Designing a minibinder against a Theionarchaeal methyltransferase domain

This site asks one small protein to solve three chemical problems at once. One part of the surface is crowded with lysines and arginines, which call for acidic partners. Beside it lies a greasy, partly aromatic patch, which calls for hydrophobic cover. A third part sets a tryptophan and a histidine next to a helix lined with glutamates, so a binder there must be greasy and positively charged within a few residues. The target is a methyltransferase domain-containing protein from unclassified Theionarchaea. Nothing here was tested at the bench: the structures and the effects of the mutations alike were computed by a structure prediction model.

Target sequence: MYVIKMILYSTDEQITKKRWDEIHRNKKEIMEVDESIPEIVEIFKEKNVKRVLDLGCGSGRHTIHLAQQGFDVYGIDISTEGIKRVTQRLTQMGLHATITSGSIYRNLPYGSNFFDAIISVKVIHHGRIENIRKAIKEMERVLKPKGVIFLSVRKRAARKTLPYKQIAPRTYIKQEGIEKDIVHYLFTKKLLKNEFENFRIHHLWVDSHNYYCLLAEKPEK

Starting binder, 89 residues: QRRLGKKTAGELKAQAIEQIKFVRERIRELDDPAFAEKAKQFIQRVDAVEAELKAAPGKDVEKYSDAVDELDDIKFDLIEALIQKKAEQ

Predicted complex (target, then binder):
């Protein structure tokens, strides 16, 4: 019998899992693909991408879309309720994807140079910078040379009120709303470029919802 | 080639000019002696952005984008300072 040992989650990871499990259990997640994904899919097809990782897949809005487009899709997420939902939807639709339970801030359960592409939409900023750096290092490891990443992260934005409590430089705990109690790291353009210095950045922009979006490529070396 | 949410140089420059105006108006609300040093620092940051914007070659999308991003960061810090000032009344 093969025993899978439970990963001991940090306090931040436990809170994130609890909130997203509640959101998915109550069917409150966004089900539409992100505004950038149709064009990203065109780019993946042009680059002859086959195997794609959906890093932080949740209940699978992008995983399902990518599977419908014919990609060999892998998904990983911390929310067991999200995974339950994406798995159920894949079965109902006659689609296949390889779904794993786990934190994106840990060693990923994949070999080096395994994926042609990675997407991570509105995901990696839900952690402290040291965890985000670990996730970026693991994304680089599992991505093939010349492989591409599309991701989006929260941009710091001025508001009449600040619904965040600052706990470290650029690091906040959301105080209300659907993502209450979750850690958020709020990037600048310069900070995001710096954290991806080992990649060739093709494009960095701000979307219609005020998120930073990044399209980048792993060098051949 | 496909566009991935790109704004034109003209759109970014116009956005930066509008944000400079907005930020300068909000800095004037820090007219309390306790916040004089912060107000000076905000003015210096805005002046540096405006100088970079004026010096940029026409249609320099990257420099206009950098200006917009810095102004957004200034706005965030400024709103935080205004909230702190109000709490100390």
């Amino acid at each position: 019998m093969y025993v899978i040992k439970m990963i001991l989650y940090s306090t931040d990871e436990q809170i994130t899992k609890k909130r997203w499990d509640e959101i998915h259990r109550n069917k409150k997640e966004i089900m539409e693909v992100d505004e950038s994904i149709p064009e990203i899919v065109e780019i993946f097809k042009e680059k002859n991408v086959k195997r794609v990782l959906d890093l932080g897949c949740g209940s699978g809005r992008h995983t399902i879309h990518l599977a419908q487009q014919g990609f060999d899709v892998y998904g990983i997420d911390i929310s067991t309720e999200g995974i339950k939902r994406v798995t159920q939807r894949l079965t109902q639709m006659g689609l296949h994807a390889t779904i794993t339970s786990g934190s994106i801030y840990r060693n990923l359960p994949y070999g080096s140079n395994f994926f042609d592409a990675i997407i991570s939409v509105k995901v990696i900023h839900h952690g402290r910078i040291e965890n985000i750096r670990k996730a970026i290092k693991e994304m680089e490891r599992v991505l093939k040379p010349k492989g591409v990443i599309f991701l989006s992260v929260r941009k710091r934005a001025a508001r009449k009120t600040l619904p965040y409590k600052q706990i470290a430089p650029r690091t906040y705990i959301k105080q209300e709303g659907i993502e209450k109690d979750i850690v958020h790291y709020l990037f600048t353009k310069k900070l995001l470029k710096n954290e991806f210095e080992n990649f060739r950045i093709h494009h960095l922009w701000v979307d219609s919802h005020n998120y930073y979006c990044l399209l980048a490529e792993k060098p051949e070396k | 080639q496909r566009r991935l949410g790109k704004k034109t140089a003209g759109e970014l420059k116009a956005q930066a000019i509008e944000q400079i105006k907005f930020v300068r108006e909000r800095i004037r609300e820090l007219d309390d002696p306790a916040f004089a040093e912060k107000a000076k620092q905000f003015i210096q940051r805005v002046d540096a952005v405006e100088a970079e914007l004026k010096a940029a070659p026409g249609k320099d999308v990257e420099k206009y984008s950098d200006a917009v991003d810095e102004l957004d960061d200034i706005k965030f810090d400024l709103i935080e300072a205004l909230i702190q000032k109000k709490a100390e009344q």

In the starting model, the binder used its N-terminal loop and its third helix. In the loop, L4 lay against the target's E39, H203 and W205. Along the helix, E62, D66, D72, D73 and D77 formed salt bridges with target residues K155, R156, R170, K189 and K193, while F76, E80 and I83 covered R156, A157 and L162. This design was the first current lead, and each variant below was compared with the lead of its moment.

The first variant carried D72G and E80L, both on helix 3. Together they were computed to be strongly unfavorable, and the lead stayed. D72 had paired with the target's K155, and E80 had rested on its L162. The variant could not be placed reliably, so its new contacts are unknown. Glycine has no side chain to offer K155, which may have contributed, but the two mutations were not separated.

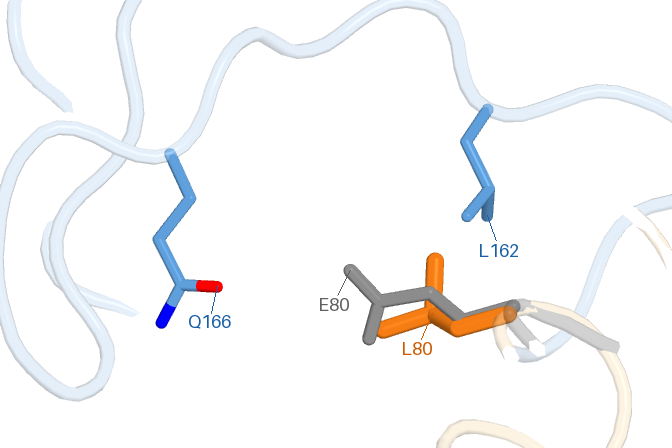
Close-up of E80L laid onto the earlier design's pose, with the old side chain in gray, the new one in orange, and the target's L162 and Q166 in blue. Throughout, dashed lines are the polar contacts of just the one model drawn; the text goes by what most predictions agree on, which may be fewer bonds.

The next variant combined L4F in the loop with E62K and I79P on helix 3. A large predicted loss followed, and none of the three was kept. E62 had bridged the target's K189 and K193, and I79 had only a light contact with A158 and R159. No dependable pose emerged. E62K would set a positive charge before two lysines, a plausible cause, though proline within a helix is equally suspect.

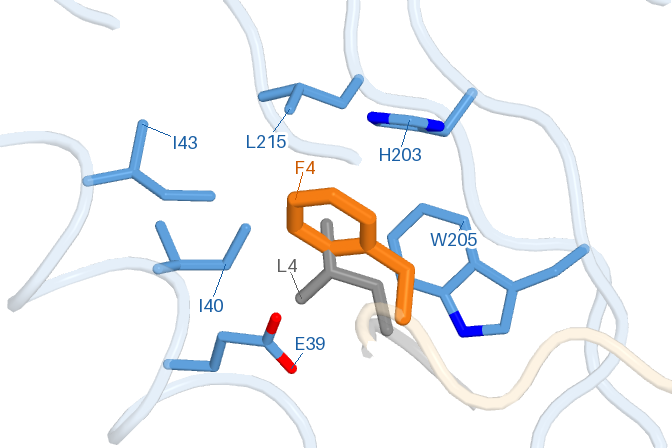
Close-up of L4F, with the target's E39, I40, I43, H203, W205 and L215.

L4V and G5D then changed two neighboring loop positions. The pair was computed to be strongly unfavorable, leaving the lead unchanged. L4 had covered the target's E39, H203 and W205, and its backbone had hydrogen-bonded to the last two; G5 had sat lightly against W205 and V206. The variant's own contacts could not be read with confidence. Valine is smaller than leucine and may cover the tryptophan less well, but G5D could equally be to blame.

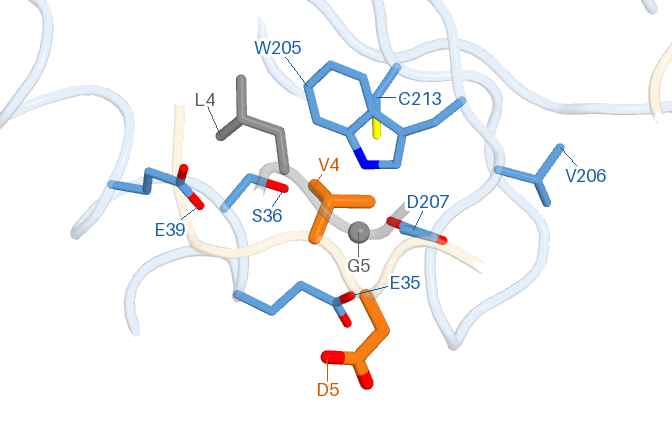
Close-up of L4V and G5D laid onto the earlier design's pose, with target residues including E39, W205 and V206.

D72Q and I79L went back to helix 3. This was another large predicted loss, so the starting design remained the lead. Again the model gave no trustworthy placement. Glutamine is neutral and cannot replace the salt bridge between D72 and the target's K155, which may be the reason; I79L, at a lightly contacting position, was not tested apart from it.

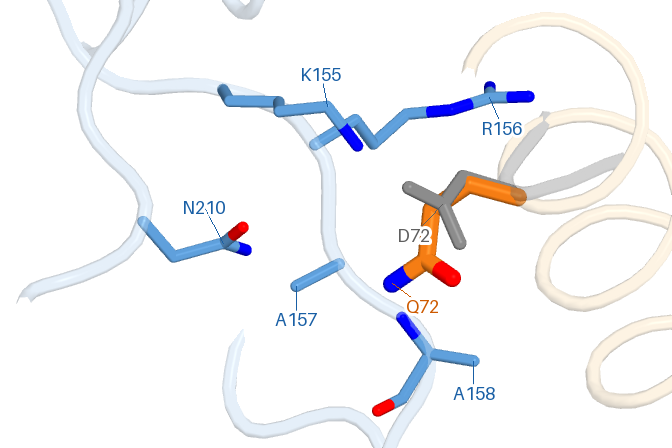
Close-up of D72Q laid onto the earlier design's pose, with target residues including K155, R156 and N210.

L4F was next tried alone. It was computed to be favorable and became the current lead. F4 still covered the target's E39, H203 and W205 and now reached I43 as well, although the backbone hydrogen bonds to H203 and W205 were gone. Elsewhere, D69 gained a salt bridge with K155 but lost its hydrogen bond to the backbone of K189. The larger aromatic side chain probably suits this greasy spot beside W205.

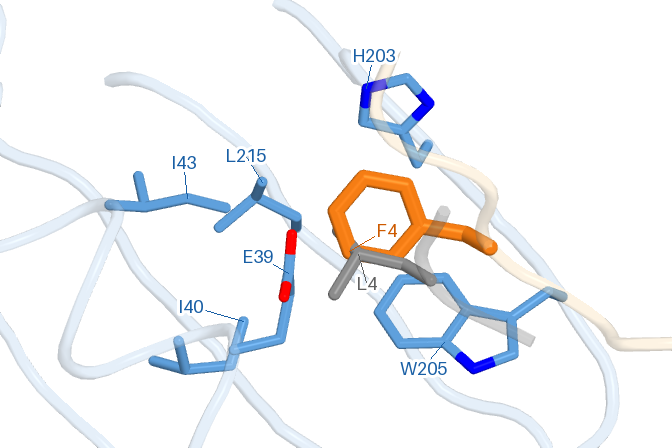
Close-up of L4F, with the target's E39, I40, I43, H203, W205 and L215.

On that background, D73L, K75R and E80D were introduced together on helix 3. They were computed to be strongly unfavorable, and the lead held. D73 had bridged the target's R156 and R170, E80 had bridged R156 while resting on L162, and K75 had made only slight contact. The new pose was too uncertain to interpret. Leucine's lack of charge opposite two arginines is a likely contributor, not an isolated cause.

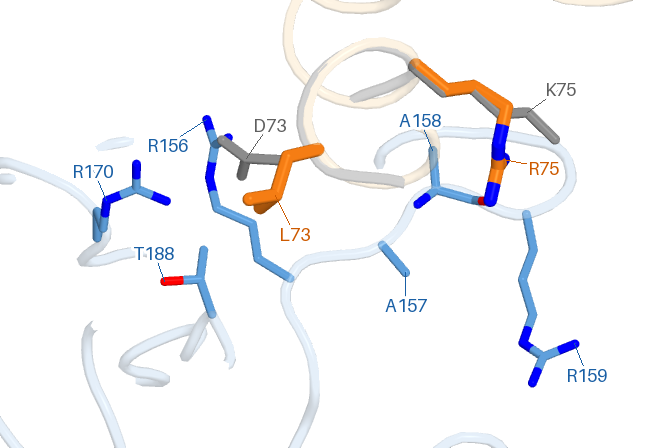
Close-up of D73L and K75R laid onto the earlier design's pose, with target residues including R156, A158 and R170.

F4H and S65A followed, one in the loop and one on helix 3. The prediction was a large loss, and neither was carried forward. F4 had been covering the target's E39, I43, H203 and W205, while S65 only grazed K189. The model did not settle on a placement. Histidine is smaller and more polar than phenylalanine, which may suit the greasy contact less; S65A cannot be excluded.

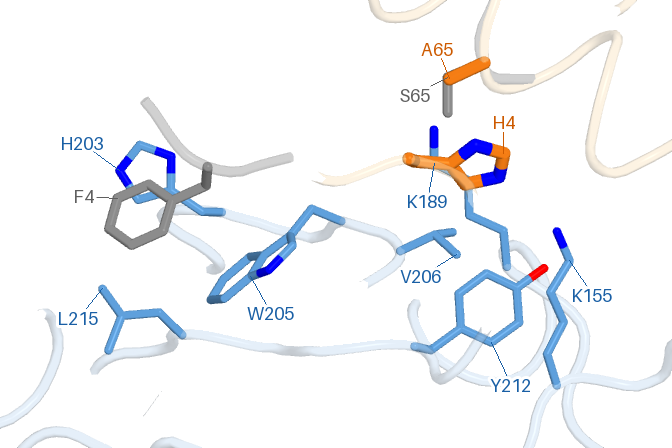
Close-up of F4H and S65A laid onto the earlier design's pose, with target residues including K189, H203 and W205.

G5N and D73E came next. As a pair they gave a predicted gain and became the new lead. N5 touched the target's W205 and V206 as lightly as G5 had. E73 kept the salt bridges to R156 and R170 and also lay against R156, perhaps because glutamate is longer while carrying the same charge. In addition, D69 gained a salt bridge with K189, and K75's side chain a hydrogen bond to the backbone of A158.

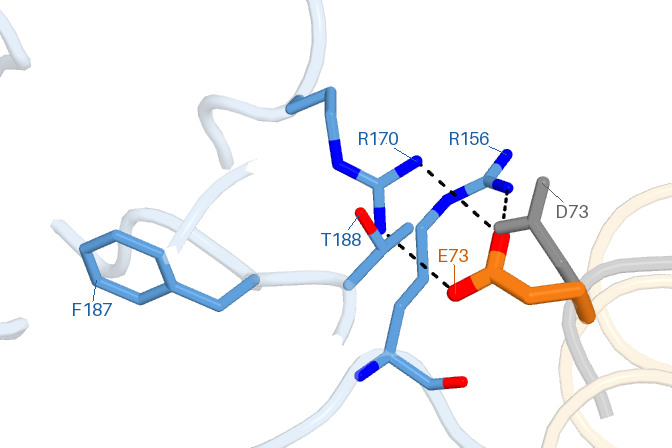
Close-up of D73E, with the target's R156, R170, F187 and T188.

F4K was then tested by itself. It was computed to be unfavorable, so F4 stayed. K4 had no lasting contact with the target, and the whole pose shifted. R2 lost its contact with the target's I43 and its salt bridge with E46, while new polar contacts to K189 and K193 did not make up the difference. Lysine has no aromatic face to set against W205, a reasonable explanation even with E39 nearby.

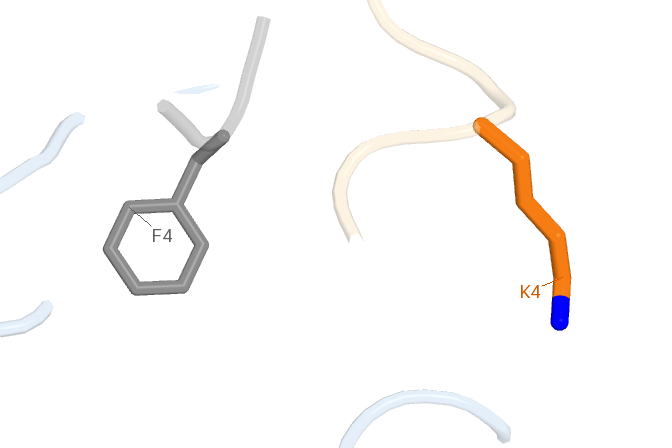
Close-up of F4K, with the old binder laid onto the new pose; no target residue is close enough to be drawn.

F4M and D77W changed the loop and helix 3 together. A large predicted loss resulted, and the lead was retained. M4 kept E39 and W205 but dropped the target's I43 and H203. W77 lay against Y172, giving up D77's salt bridge with R156, and D69 lost its bridges to K155 and K189. Losing negative charge opposite R156 may have hurt, but F4M was part of the same variant.

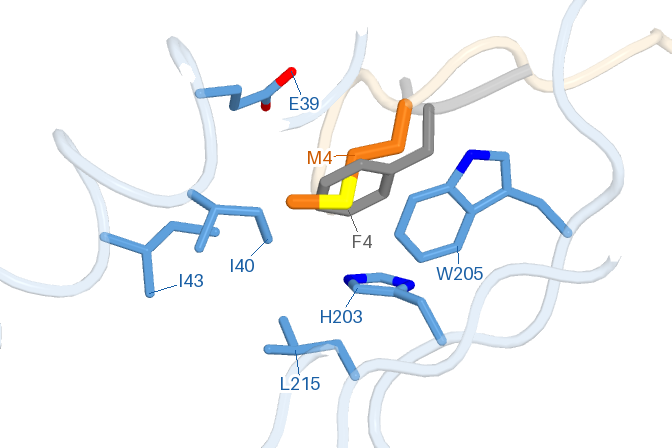
Close-up of F4M, with the target's E39, I40, I43, H203, W205 and L215.

D69N and I83Q were both on helix 3. Together they were computed to be favorable, and this variant took over as lead. N69 still rested against the target's K155 and Y212 but no longer formed salt bridges with K155 and K189. Q83 exchanged I83's greasy contact with L162 for a side-chain hydrogen bond to that residue's backbone. That bond may have helped; the contacts do not show why losing D69's charge was tolerated.

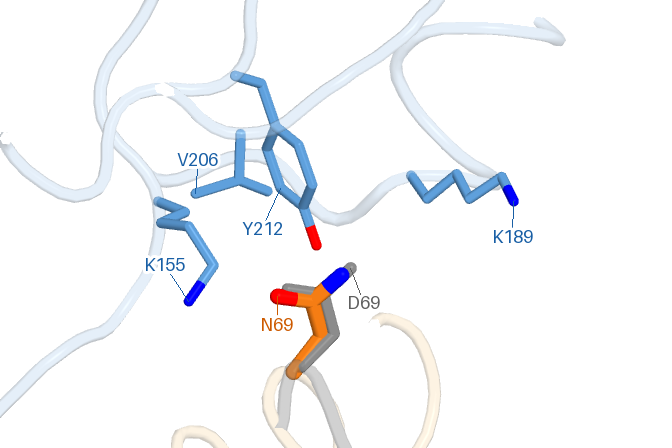
Close-up of D69N, with the target's K155, K189, V206 and Y212.

E73D and D77E swapped one acid for another at two positions. The pair was computed to be strongly unfavorable, and the lead did not change. E77 kept its salt bridge with the target's R156, but D73 made only faint contact with R156 and T188, losing both arginine bridges. D72 also lost a hydrogen bond to N210. Aspartate's shorter reach may matter here, although D73 did bridge both arginines in the starting design, so length is not the whole story.

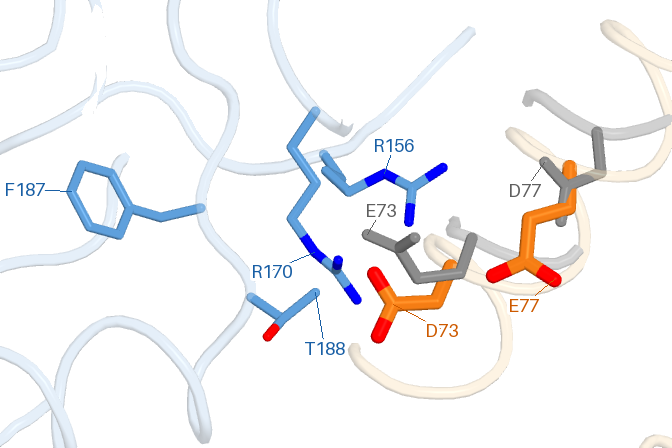
Close-up of E73D and D77E, with the target's R156, R170, F187 and T188.

S65Q, I79V and E80W were then made together along helix 3. The result was a predicted gain, and all three entered the current lead. Q65 settled against the target's V206. V79 kept A158, T161 and L162 but gave up K160. W80 extended E80's single contact with L162 to Y164, Q166 and Y172. The broad aromatic surface of tryptophan probably suits this patch, though its share of the gain was not isolated.

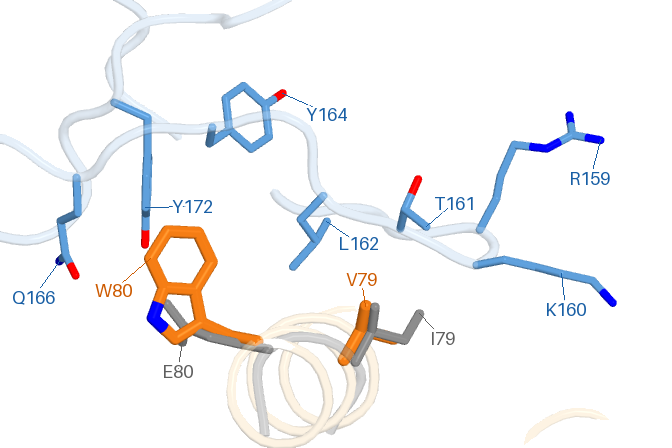
Close-up of I79V and E80W, with target residues including L162, Y164, Q166 and Y172.

Q19D on helix 1 and K59G in a loop lay away from the target. They made essentially no predicted difference, and the lead was kept without them. Neither position had a lasting contact before or after, which fits the flat result. K75 did lose its hydrogen bond to the backbone of the target's A158.

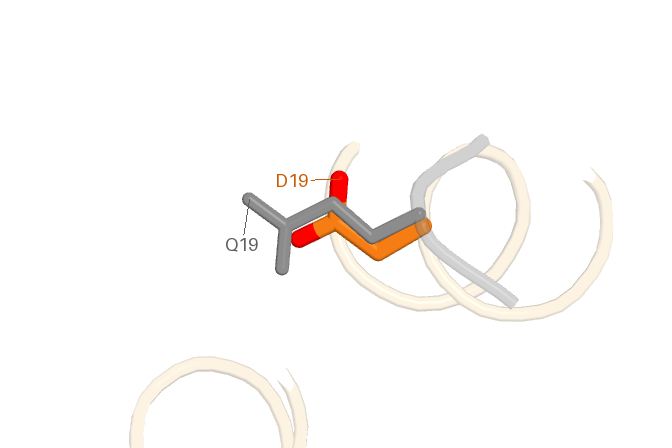
Close-up of Q19D; no target residue is close enough to be drawn.

R2Y was paired with I43T, the latter on the binder's own helix 2 and not to be confused with the target's I43. The pair was computed to be strongly unfavorable, so both were dropped. R2 had bridged the target's E39 and E46 and lain against its I43; Y2 only brushed H202. The pose moved, and helix 3 lost salt bridges to K189 and R156. Tyrosine's lack of positive charge could explain part of this, but I43T came with it.

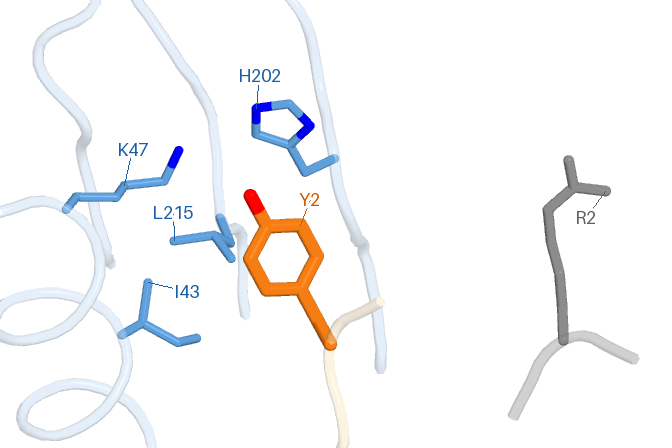
Close-up of R2Y, with the old binder laid onto the new pose and the target's I43, K47, H202 and L215.

F22W, on helix 1, was tested alone. Its predicted effect was negligible, and F22 stayed. Neither side chain held a lasting contact with the target, so little change at the interface would be expected.

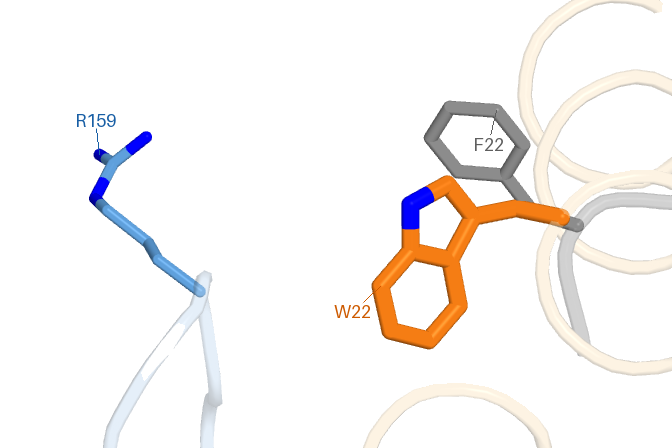
Close-up of F22W, with the target's R159.

Q15R on helix 1 was joined with the binder's I43T. The prediction was a large loss, and the lead stood. Neither original residue touched the target, and the variant had no reliable pose, so the contacts do not explain the result. Replacing greasy isoleucine with more polar threonine might disturb the binder's own packing, but that is only an inference.

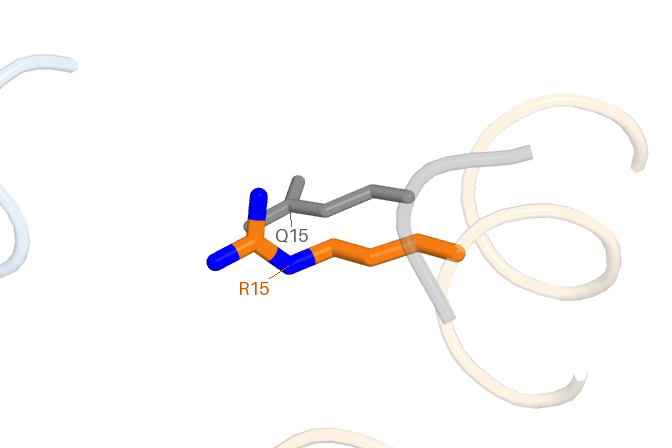
Close-up of Q15R; no target residue is close enough to be drawn.

The best design overall was therefore the variant that introduced S65Q, I79V and E80W. It differs from the start by L4F, G5N, S65Q, D69N, D73E, I79V, E80W and I83Q, and it was computed to be far more favorable than the starting design, with a confidently predicted interface.

Final binder: QRRFNKKTAGELKAQAIEQIKFVRERIRELDDPAFAEKAKQFIQRVDAVEAELKAAPGKDVEKYQDAVNELDEIKFDLVWALQQKKAEQ

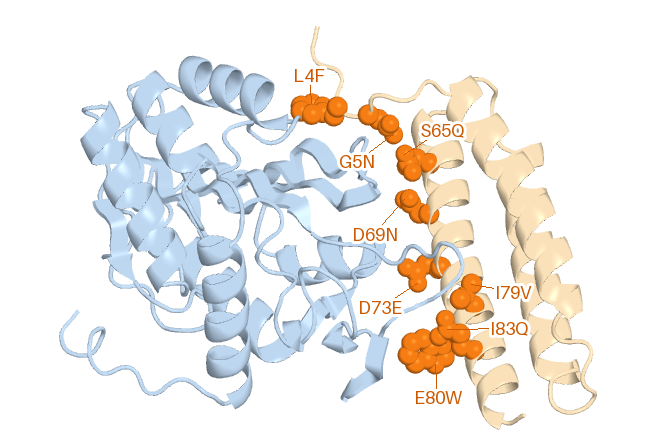
The whole final complex, with the target in pale blue, the binder in pale orange, and the side chains that differ from the start as orange spheres.

For the loop, the predictions favor a large aromatic residue at binder position 4, against the target's I43, H203 and W205. Phenylalanine beat leucine and lysine in single-mutation comparisons; valine, histidine and methionine appeared only in losing combinations. An arginine at position 2 suits the target's E39 and E46, though its one replacement was tested alongside I43T.

On helix 3, the predictions favor acids facing the basic surface: E62 and D66 toward K189, D72 toward K155, E73 toward R156 and R170, and D77 toward R156. Losing or reversing charge at 62, 72, 73 or 77 always came within a losing variant, never alone. Position 69 is the exception, since asparagine was accepted there together with I83Q.

For the greasy patch, the final model relies on F76, V79 and W80 around L162, Y164 and Y172, with Q83 adding a hydrogen bond to the backbone of L162. Tryptophan at 80 and glutamine at 83 each arrived in a favorable combination, so their separate worth is unknown. What to avoid, with the same caution, is proline at 79, a positive charge at 62, and threonine at the binder's own position 43, which featured in two large predicted losses.